# Designing a minibinder against LptE

The target is LptE from Azohydromonas, a lipoprotein involved in lipopolysaccharide assembly. Its binding site combines exposed strands with neighboring loops and a helix.

Target sequence: MMKRRSLLLTTAATAALPAPLLLGGCGFAPRRPQPLAFQSLALVGFAPRSPMAATLLRSLPADVTVVDAPQQAQVVLESLLERRERAISVTTGFGQVREFLLRVRFTWRLSTRAGKPLVPPTELLLTRANSYNEQIALAKEQEQVDIYQSLEEDMVQQVLRRLEGVREL

Starting minibinder, 79 residues: GYRLLYEPNKEKGEITLILVDDDDDDDDAEMDRFLFEFVEYLQERGALGLDPDDPDYEERMQEIFREFQEEYERRKREQ

Predicted starting complex, target first:
Amino acid sequence: MMKRRSLLLTTAATAALPAPLLLGGCGFAPRRPQPLAFQSLALVGFAPRSPMAATLLRSLPADVTVVDAPQQAQVVLESLLERRERAISVTTGFGQVREFLLRVRFTWRLSTRAGKPLVPPTELLLTRANSYNEQIALAKEQEQVDIYQSLEEDMVQQVLRRLEGVREL
Amino acid sequence: GYRLLYEPNKEKGEITLILVDDDDDDDDAEMDRFLFEFVEYLQERGALGLDPDDPDYEERMQEIFREFQEEYERRKREQ
């Protein structure tokens, strides 16, 4: 009794697979910046070489113009305090070190050109724990610069989110 | 020069000491050494146990800070 193997022609009718396109759209929508209610801004009260001012200028939406003269701006953002802080937290009993801290403090307000308050004086404080090793203090200097810059970037993002909440001038 | 700020927390038995450098030039390693040695100075003086509710607390803390700053600078000159 002979067994015959026959080659069946398989029609390669593969159903179109749009599933990769559908998977690419799920759950990864970028955060959309909300338009600000103003198109011009003046910065006042910042130190001459302020890292906070520089970071803010880089982070503003492209459709917002920063002007030098406050009387020509729709809104005025005033720096009331900007400070990098270095701190140590210790126990009062025996002076046991709990944390070394790097902190950025920024107090600011927002008003219209005419002085109508939009954001009252608001203090922001961001803190990051920092390790200390006296034997490698020079390598730590660059790390601390990077930490301060990161805190200032985070600070500016909080300021921008608050500016987005201003809906009417 | 340096300014001292502080945030006592009696409930936790802790104090946060904050060093502010008013100059543009920031030597991070020297500031860390200064702050760490200041903690040791406070401990040696028994000043970590000062009561922050004492009306003289700020004056006493600032006096101790000035004394330490003078001693720290003196030791640096001798090195």

The binder's second strand pairs with the target's backbone from R86 to T92, with its first strand and first helix alongside. All structures and outcomes here are computed, with a model's interface score standing in for binding measurements.

Each step makes two swaps in the parent sequence, the best binder so far. Swaps carry forward only where stated.

## Step 1: D28->E and D32->N

Problem: What happens when one acidic side chain in the first helix is lengthened and another neutralized?

Solution: The pair is predicted to improve binding and becomes the parent sequence. Binder E28 keeps the salt bridge to target R86 and the packing against E141, while also reaching V145 and Y148. Binder N32 trades a salt bridge with target R86 for a hydrogen bond, leaves Y132 and still bonds to Q144. Longer reach may help, but neither swap is tested alone.

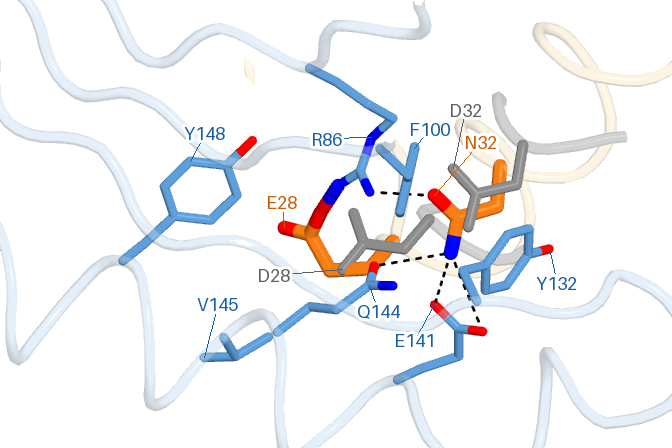
D32->N and D28->E near target R86, E141 and Q144, with old side chains gray, new ones orange and target residues blue. The close-ups each come from a single predicted structure, whose polar contacts are dashed; the description keeps to bonds found in a majority of the models.

## Step 2: T16->D and I18->Y

Problem: How does the second strand respond to an acid and an aromatic ring?

Solution: This variant is far inferior by the score. Binder D16 still hydrogen-bonds to target S89, while Y18 gives up I18's packing on target E85 for contacts with A87 and R103, including a hydrogen bond. Elsewhere, binder L48 leaves target T92. These contacts hardly explain so large a drop, though D16's poor fit to strand geometry could contribute.

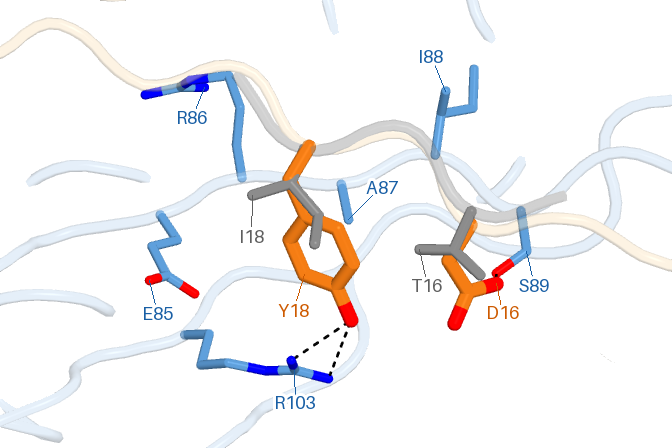
I18->Y and T16->D beside target E85, A87, S89 and R103.

## Step 3: L17->F and L19->G

Problem: What follows from enlarging one second-strand side chain and removing another?

Solution: The swaps are predicted to destabilize the complex. Both positions keep their backbone hydrogen bonds, to target I88 and R86 respectively, but binder F17 packs against target V90 where L17 met I88. The shifted packing or a more flexible strand at G19 could be responsible.

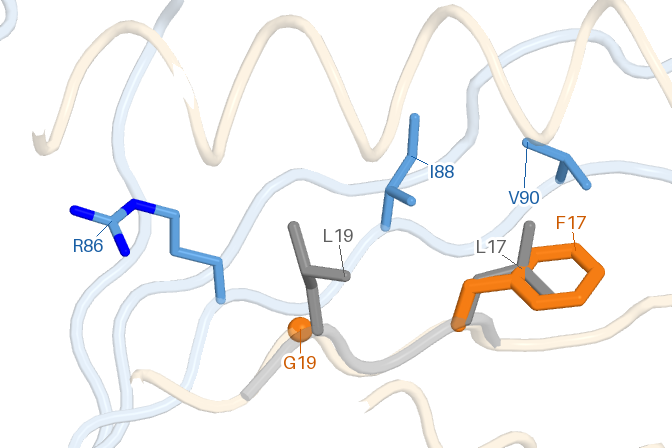
L17->F and L19->G opposite target R86, I88 and V90.

## Step 4: E14->G and E40->K

Problem: Does removing an acid from the second strand while reversing a helix charge matter?

Solution: The score is about level, so the parent sequence stays. Binder G14 loses the salt bridge to target R98, and neighboring G13 loses its hydrogen bonds to target T92. Meanwhile, binder K40 turns a like-charge encounter with target E134 into a salt bridge. Losses and gains may cancel.

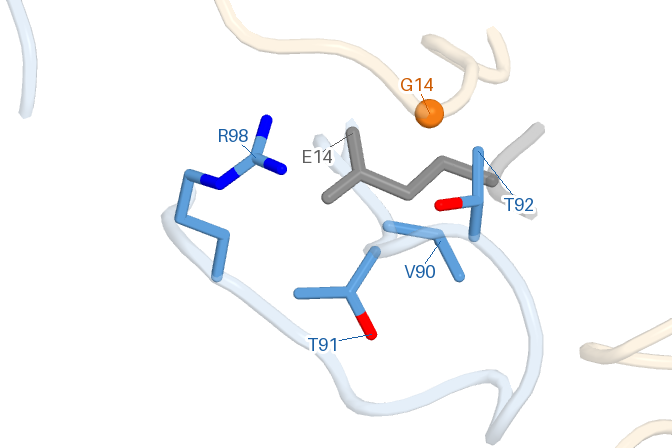
E14->G near target V90, T91, T92 and R98.

## Step 5: P8->Y and D27->S

Problem: What do a ring in the first strand and a neutral side chain in the loop before the helix do?

Solution: Together they are predicted to stabilize the complex, giving a new parent sequence. Binder Y8 packs against target T92, whereas P8 had no consistent contact. Binder S27 only grazes target E141, and D27 had no steady partner. Binder G49 also gains a backbone hydrogen bond with target G93. Better coverage of this target loop is a plausible reason.

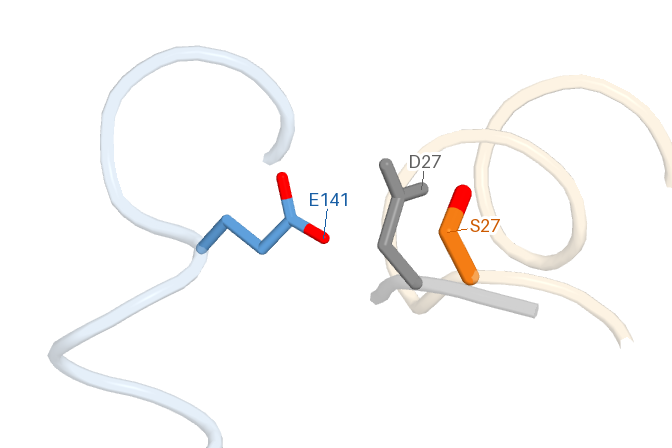
D27->S beside target E141.

## Step 6: A29->M and L35->Y

Problem: How do two larger side chains fare in the first helix?

Solution: Predicted binding is essentially unchanged. Binder Y35 keeps L35's packing on target R86, A87 and I88, reaches F100 and hydrogen-bonds to the A87 backbone. Binder M29, like A29, scarcely meets the target. However, binder F36 loses target I88 and E134 while gaining I136, so the extra bulk seems mainly to redistribute contacts.

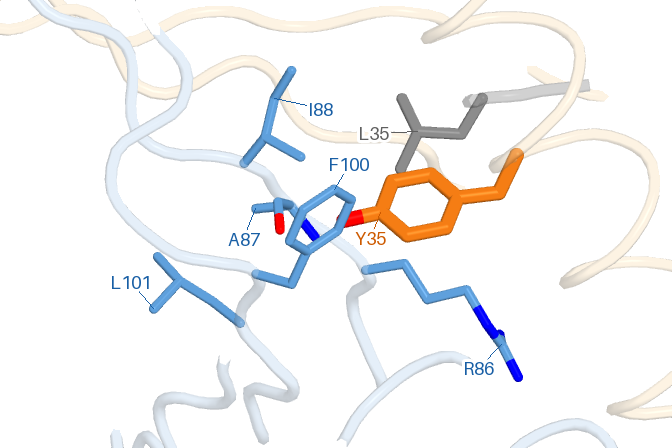
L35->Y among target R86, A87, I88 and F100.

## Step 7: I18->V and L19->I

Problem: What comes of two conservative swaps in the second strand?

Solution: The variant roughly ties with the parent sequence. Binder V18 still packs against target E85 and A87 but no longer reaches R103. Binder I19 preserves the backbone bond to target R86. Both side chains branch near the backbone, which suits a strand and may explain the tolerance.

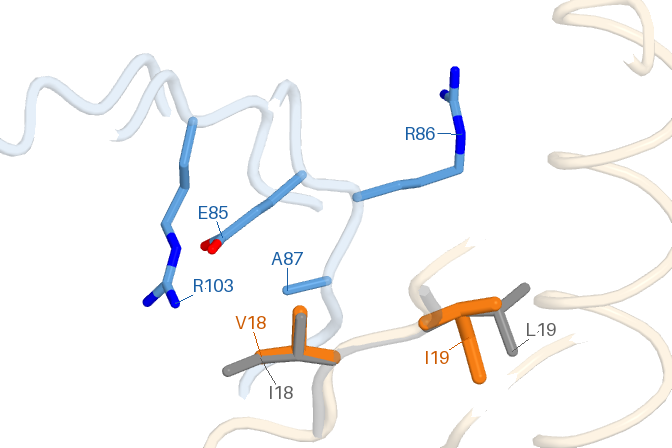
I18->V and L19->I alongside target E85, R86, A87 and R103.

## Step 8: E14->Q and Q43->E

Problem: What if a negative charge moves from the second strand to the first helix?

Solution: The predicted complex is about as stable as before. Binder Q14 gives up the salt bridge with target R98 and rests against S89. Binder E43 finds no regular partner, where Q43 only brushed target G95. As in step 4, the R98 bridge appears dispensable.

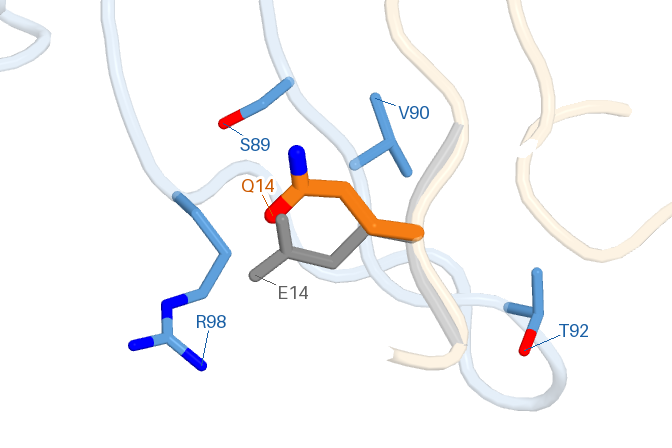
E14->Q near target S89, V90 and R98.

## Step 9: L19->K and N32->R

Problem: How does the design take positive charges in both the second strand and the helix?

Solution: These swaps are predicted to impair binding severely. The model cannot place the binder reliably, so the new contacts are unknown. In the parent sequence, binder L19's backbone and N32 both hydrogen-bond to target R86. Crowding that positive residue with like charges is a possible cause.

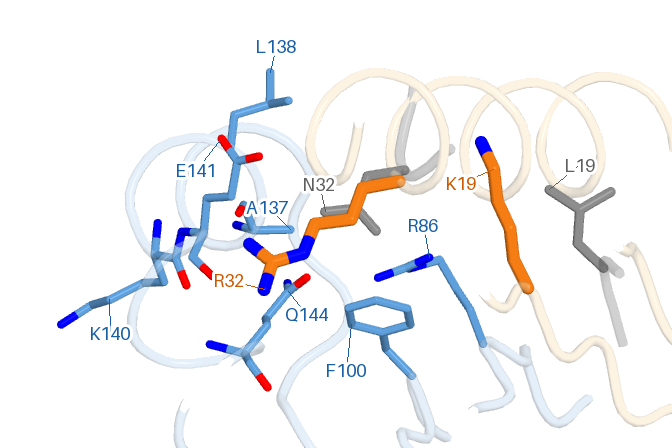
N32->R and L19->K laid onto the parent sequence's pose, near target R86, E141 and Q144.

## Step 10: I15->A and S27->D

Problem: What results from trimming a second-strand side chain and restoring the loop's acid?

Solution: The score hardly moves. Binder A15 loses I15's packing against target T92 but retains the backbone bond to V90. Binder D27 puts a like charge near target E141 without evident cost. This hints that Y8 matters more than S27 in step 5, although the accompanying swap prevents a clean test.

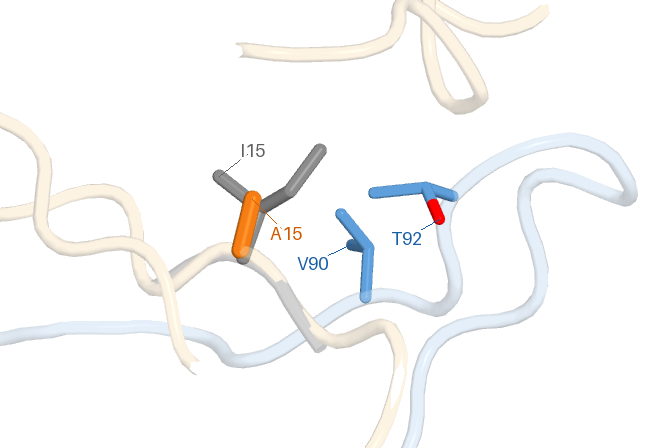
I15->A next to target V90 and T92.

## Step 11: L19->F and R33->N

Problem: What is the effect of a ring in the second strand and one less positive charge in the helix?

Solution: No clear change in binding is predicted. Binder F19 maintains the backbone bond to target R86, and N33 drops only R33's glancing contacts with target E134 and L138. Position 19 seems to bind through its backbone and accept several hydrophobic shapes.

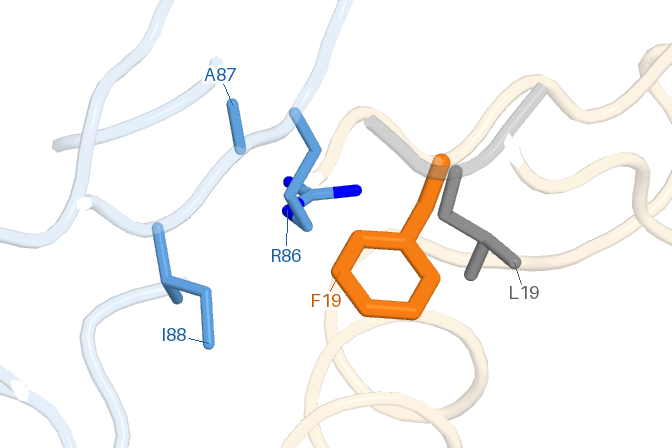
L19->F by target R86, A87 and I88.

## Step 12: I18->V and R33->K

Problem: How does a smaller strand side chain combine with a different basic residue in the helix?

Solution: The result is comparable by the score. Binder V18 again keeps target E85 and A87 while losing R103, and binder K33 makes no lasting contact. Binder G49's bond to target G93 also disappears, as in several other neutral steps, so it is probably not essential.

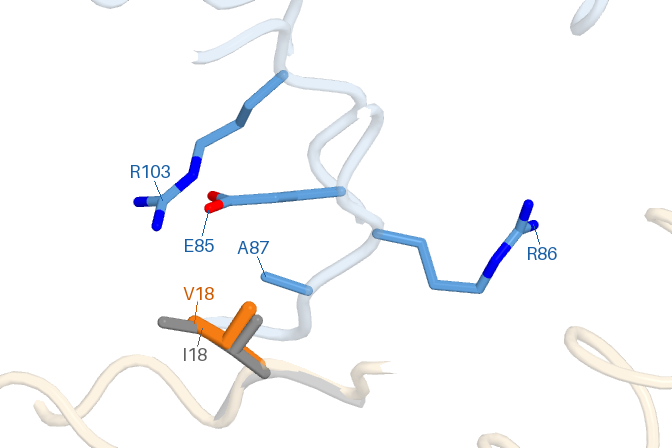
I18->V facing target E85, A87 and R103.

## Step 13: E7->T and L50->F

Problem: What happens with a small neutral residue in the first strand and a ring in the loop after the helix?

Solution: The pair is predicted to impair binding. Binder E7 forms salt bridges with target R103 and R105, and T7 replaces neither. Binder F50 loses only L50's faint contact with target T92. The missing charge pairing is the likelier cause.

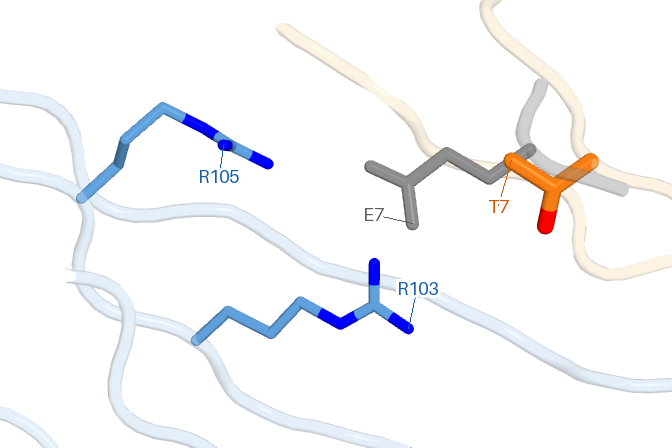
E7->T near target R103 and R105.

## Step 14: E7->Y and E14->Q

Problem: What if each of the two strands gives up an acid?

Solution: The variant is predicted to destabilize the complex greatly. Binder Y7 merely skims target R103, with both salt bridges gone. Binder Q14 packs against target V90 and R98 without a charge pair. Since E14->Q is tolerated in step 8, suspicion falls on position 7, though the two losses may compound.

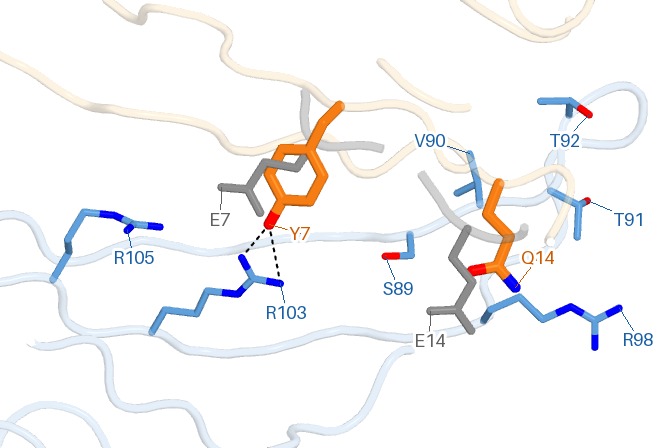
E14->Q and E7->Y near target V90, R98, R103 and R105.

## Step 15: E14->Q and A29->R

Problem: How does the neutral amide at position 14 fare alongside a long basic side chain in the helix?

Solution: Predicted binding stays about the same. Binder Q14 again exchanges the bridge to target R98 for contact with S89. Binder R29 packs against target L138 and hydrogen-bonds to its backbone, where A29 barely reached. Additional contacts at this edge apparently bring no net benefit.

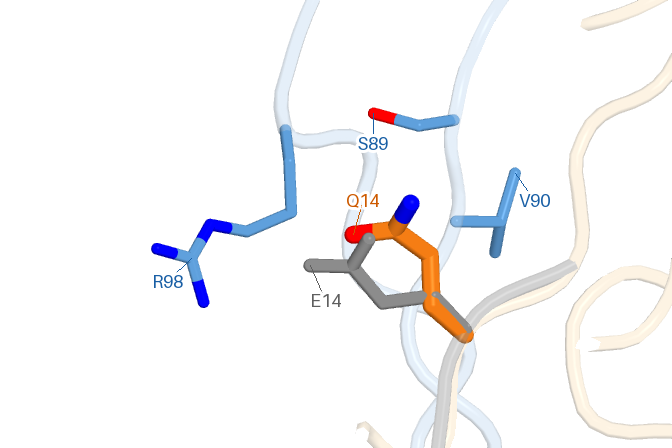
E14->Q beside target S89, V90 and R98.

## Step 16: I15->L and F36->A

Problem: What follows from reshaping a strand side chain and removing a ring from the helix?

Solution: The design is inferior by the score. Binder F36 spans target I88, F100, Y132, E134 and A137, whereas A36 reaches only Y132. Binder L15 keeps its backbone bond and shifts its packing from target T92 to V90. Because position 15 tolerates trimming in step 10, the vacated, largely hydrophobic patch is the more probable explanation.

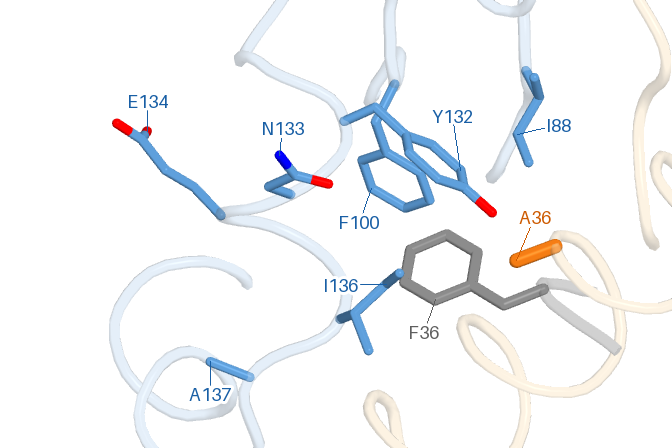
F36->A amid target I88, F100, Y132, E134 and A137.

## Step 17: E7->I and I15->Y

Problem: How do a hydrophobic residue in the first strand and a ring in the second perform?

Solution: A large loss of binding is predicted. Binder Y15 preserves I15's contacts with target V90 and T92, but binder I7 has no steady partner. All three replacements of E7 lose the bridges to target R103 and R105 and score lower, which points to that charge, although each comes with another swap.

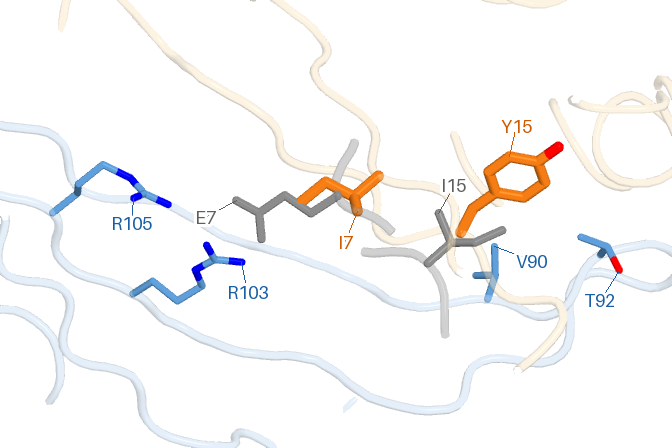
I15->Y and E7->I near target V90, T92, R103 and R105.

## What the target wants

The best design comes from step 5 and carries P8->Y, D27->S, D28->E and D32->N. It is far superior to the start by the score, with a confidently predicted interface.

Final sequence: GYRLLYEYNKEKGEITLILVDDDDDDSEAEMNRFLFEFVEYLQERGALGLDPDDPDYEERMQEIFREFQEEYERRKREQ

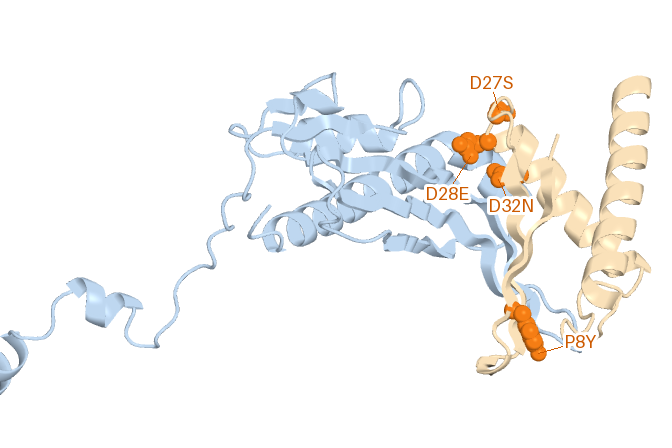
The final complex, with the target pale blue, the binder pale orange and side chains that differ from the start as orange spheres.

The predictions favor a binder strand whose backbone, at positions 13, 15, 17 and 19, pairs with target T92, V90, I88 and R86. Branched hydrophobic side chains suit binder position 18, and several hydrophobic shapes suit 19. The most consistent preference is an acid at binder position 7, facing target R103 and R105, while the acid at 14 appears optional.

In the helix, the predictions favor acidic E28 and neutral, polar N32 around target R86, with bulky L35 and aromatic F36 covering target I88 and its neighbors. A ring at binder position 8 against target T92 also appears useful.

They disfavor losing E7, shrinking F36 and adding positive charges near target R86, as well as the strand pairs T16->D with I18->Y and L17->F with L19->G. Because every swap has a partner, these preferences for single positions remain inferences.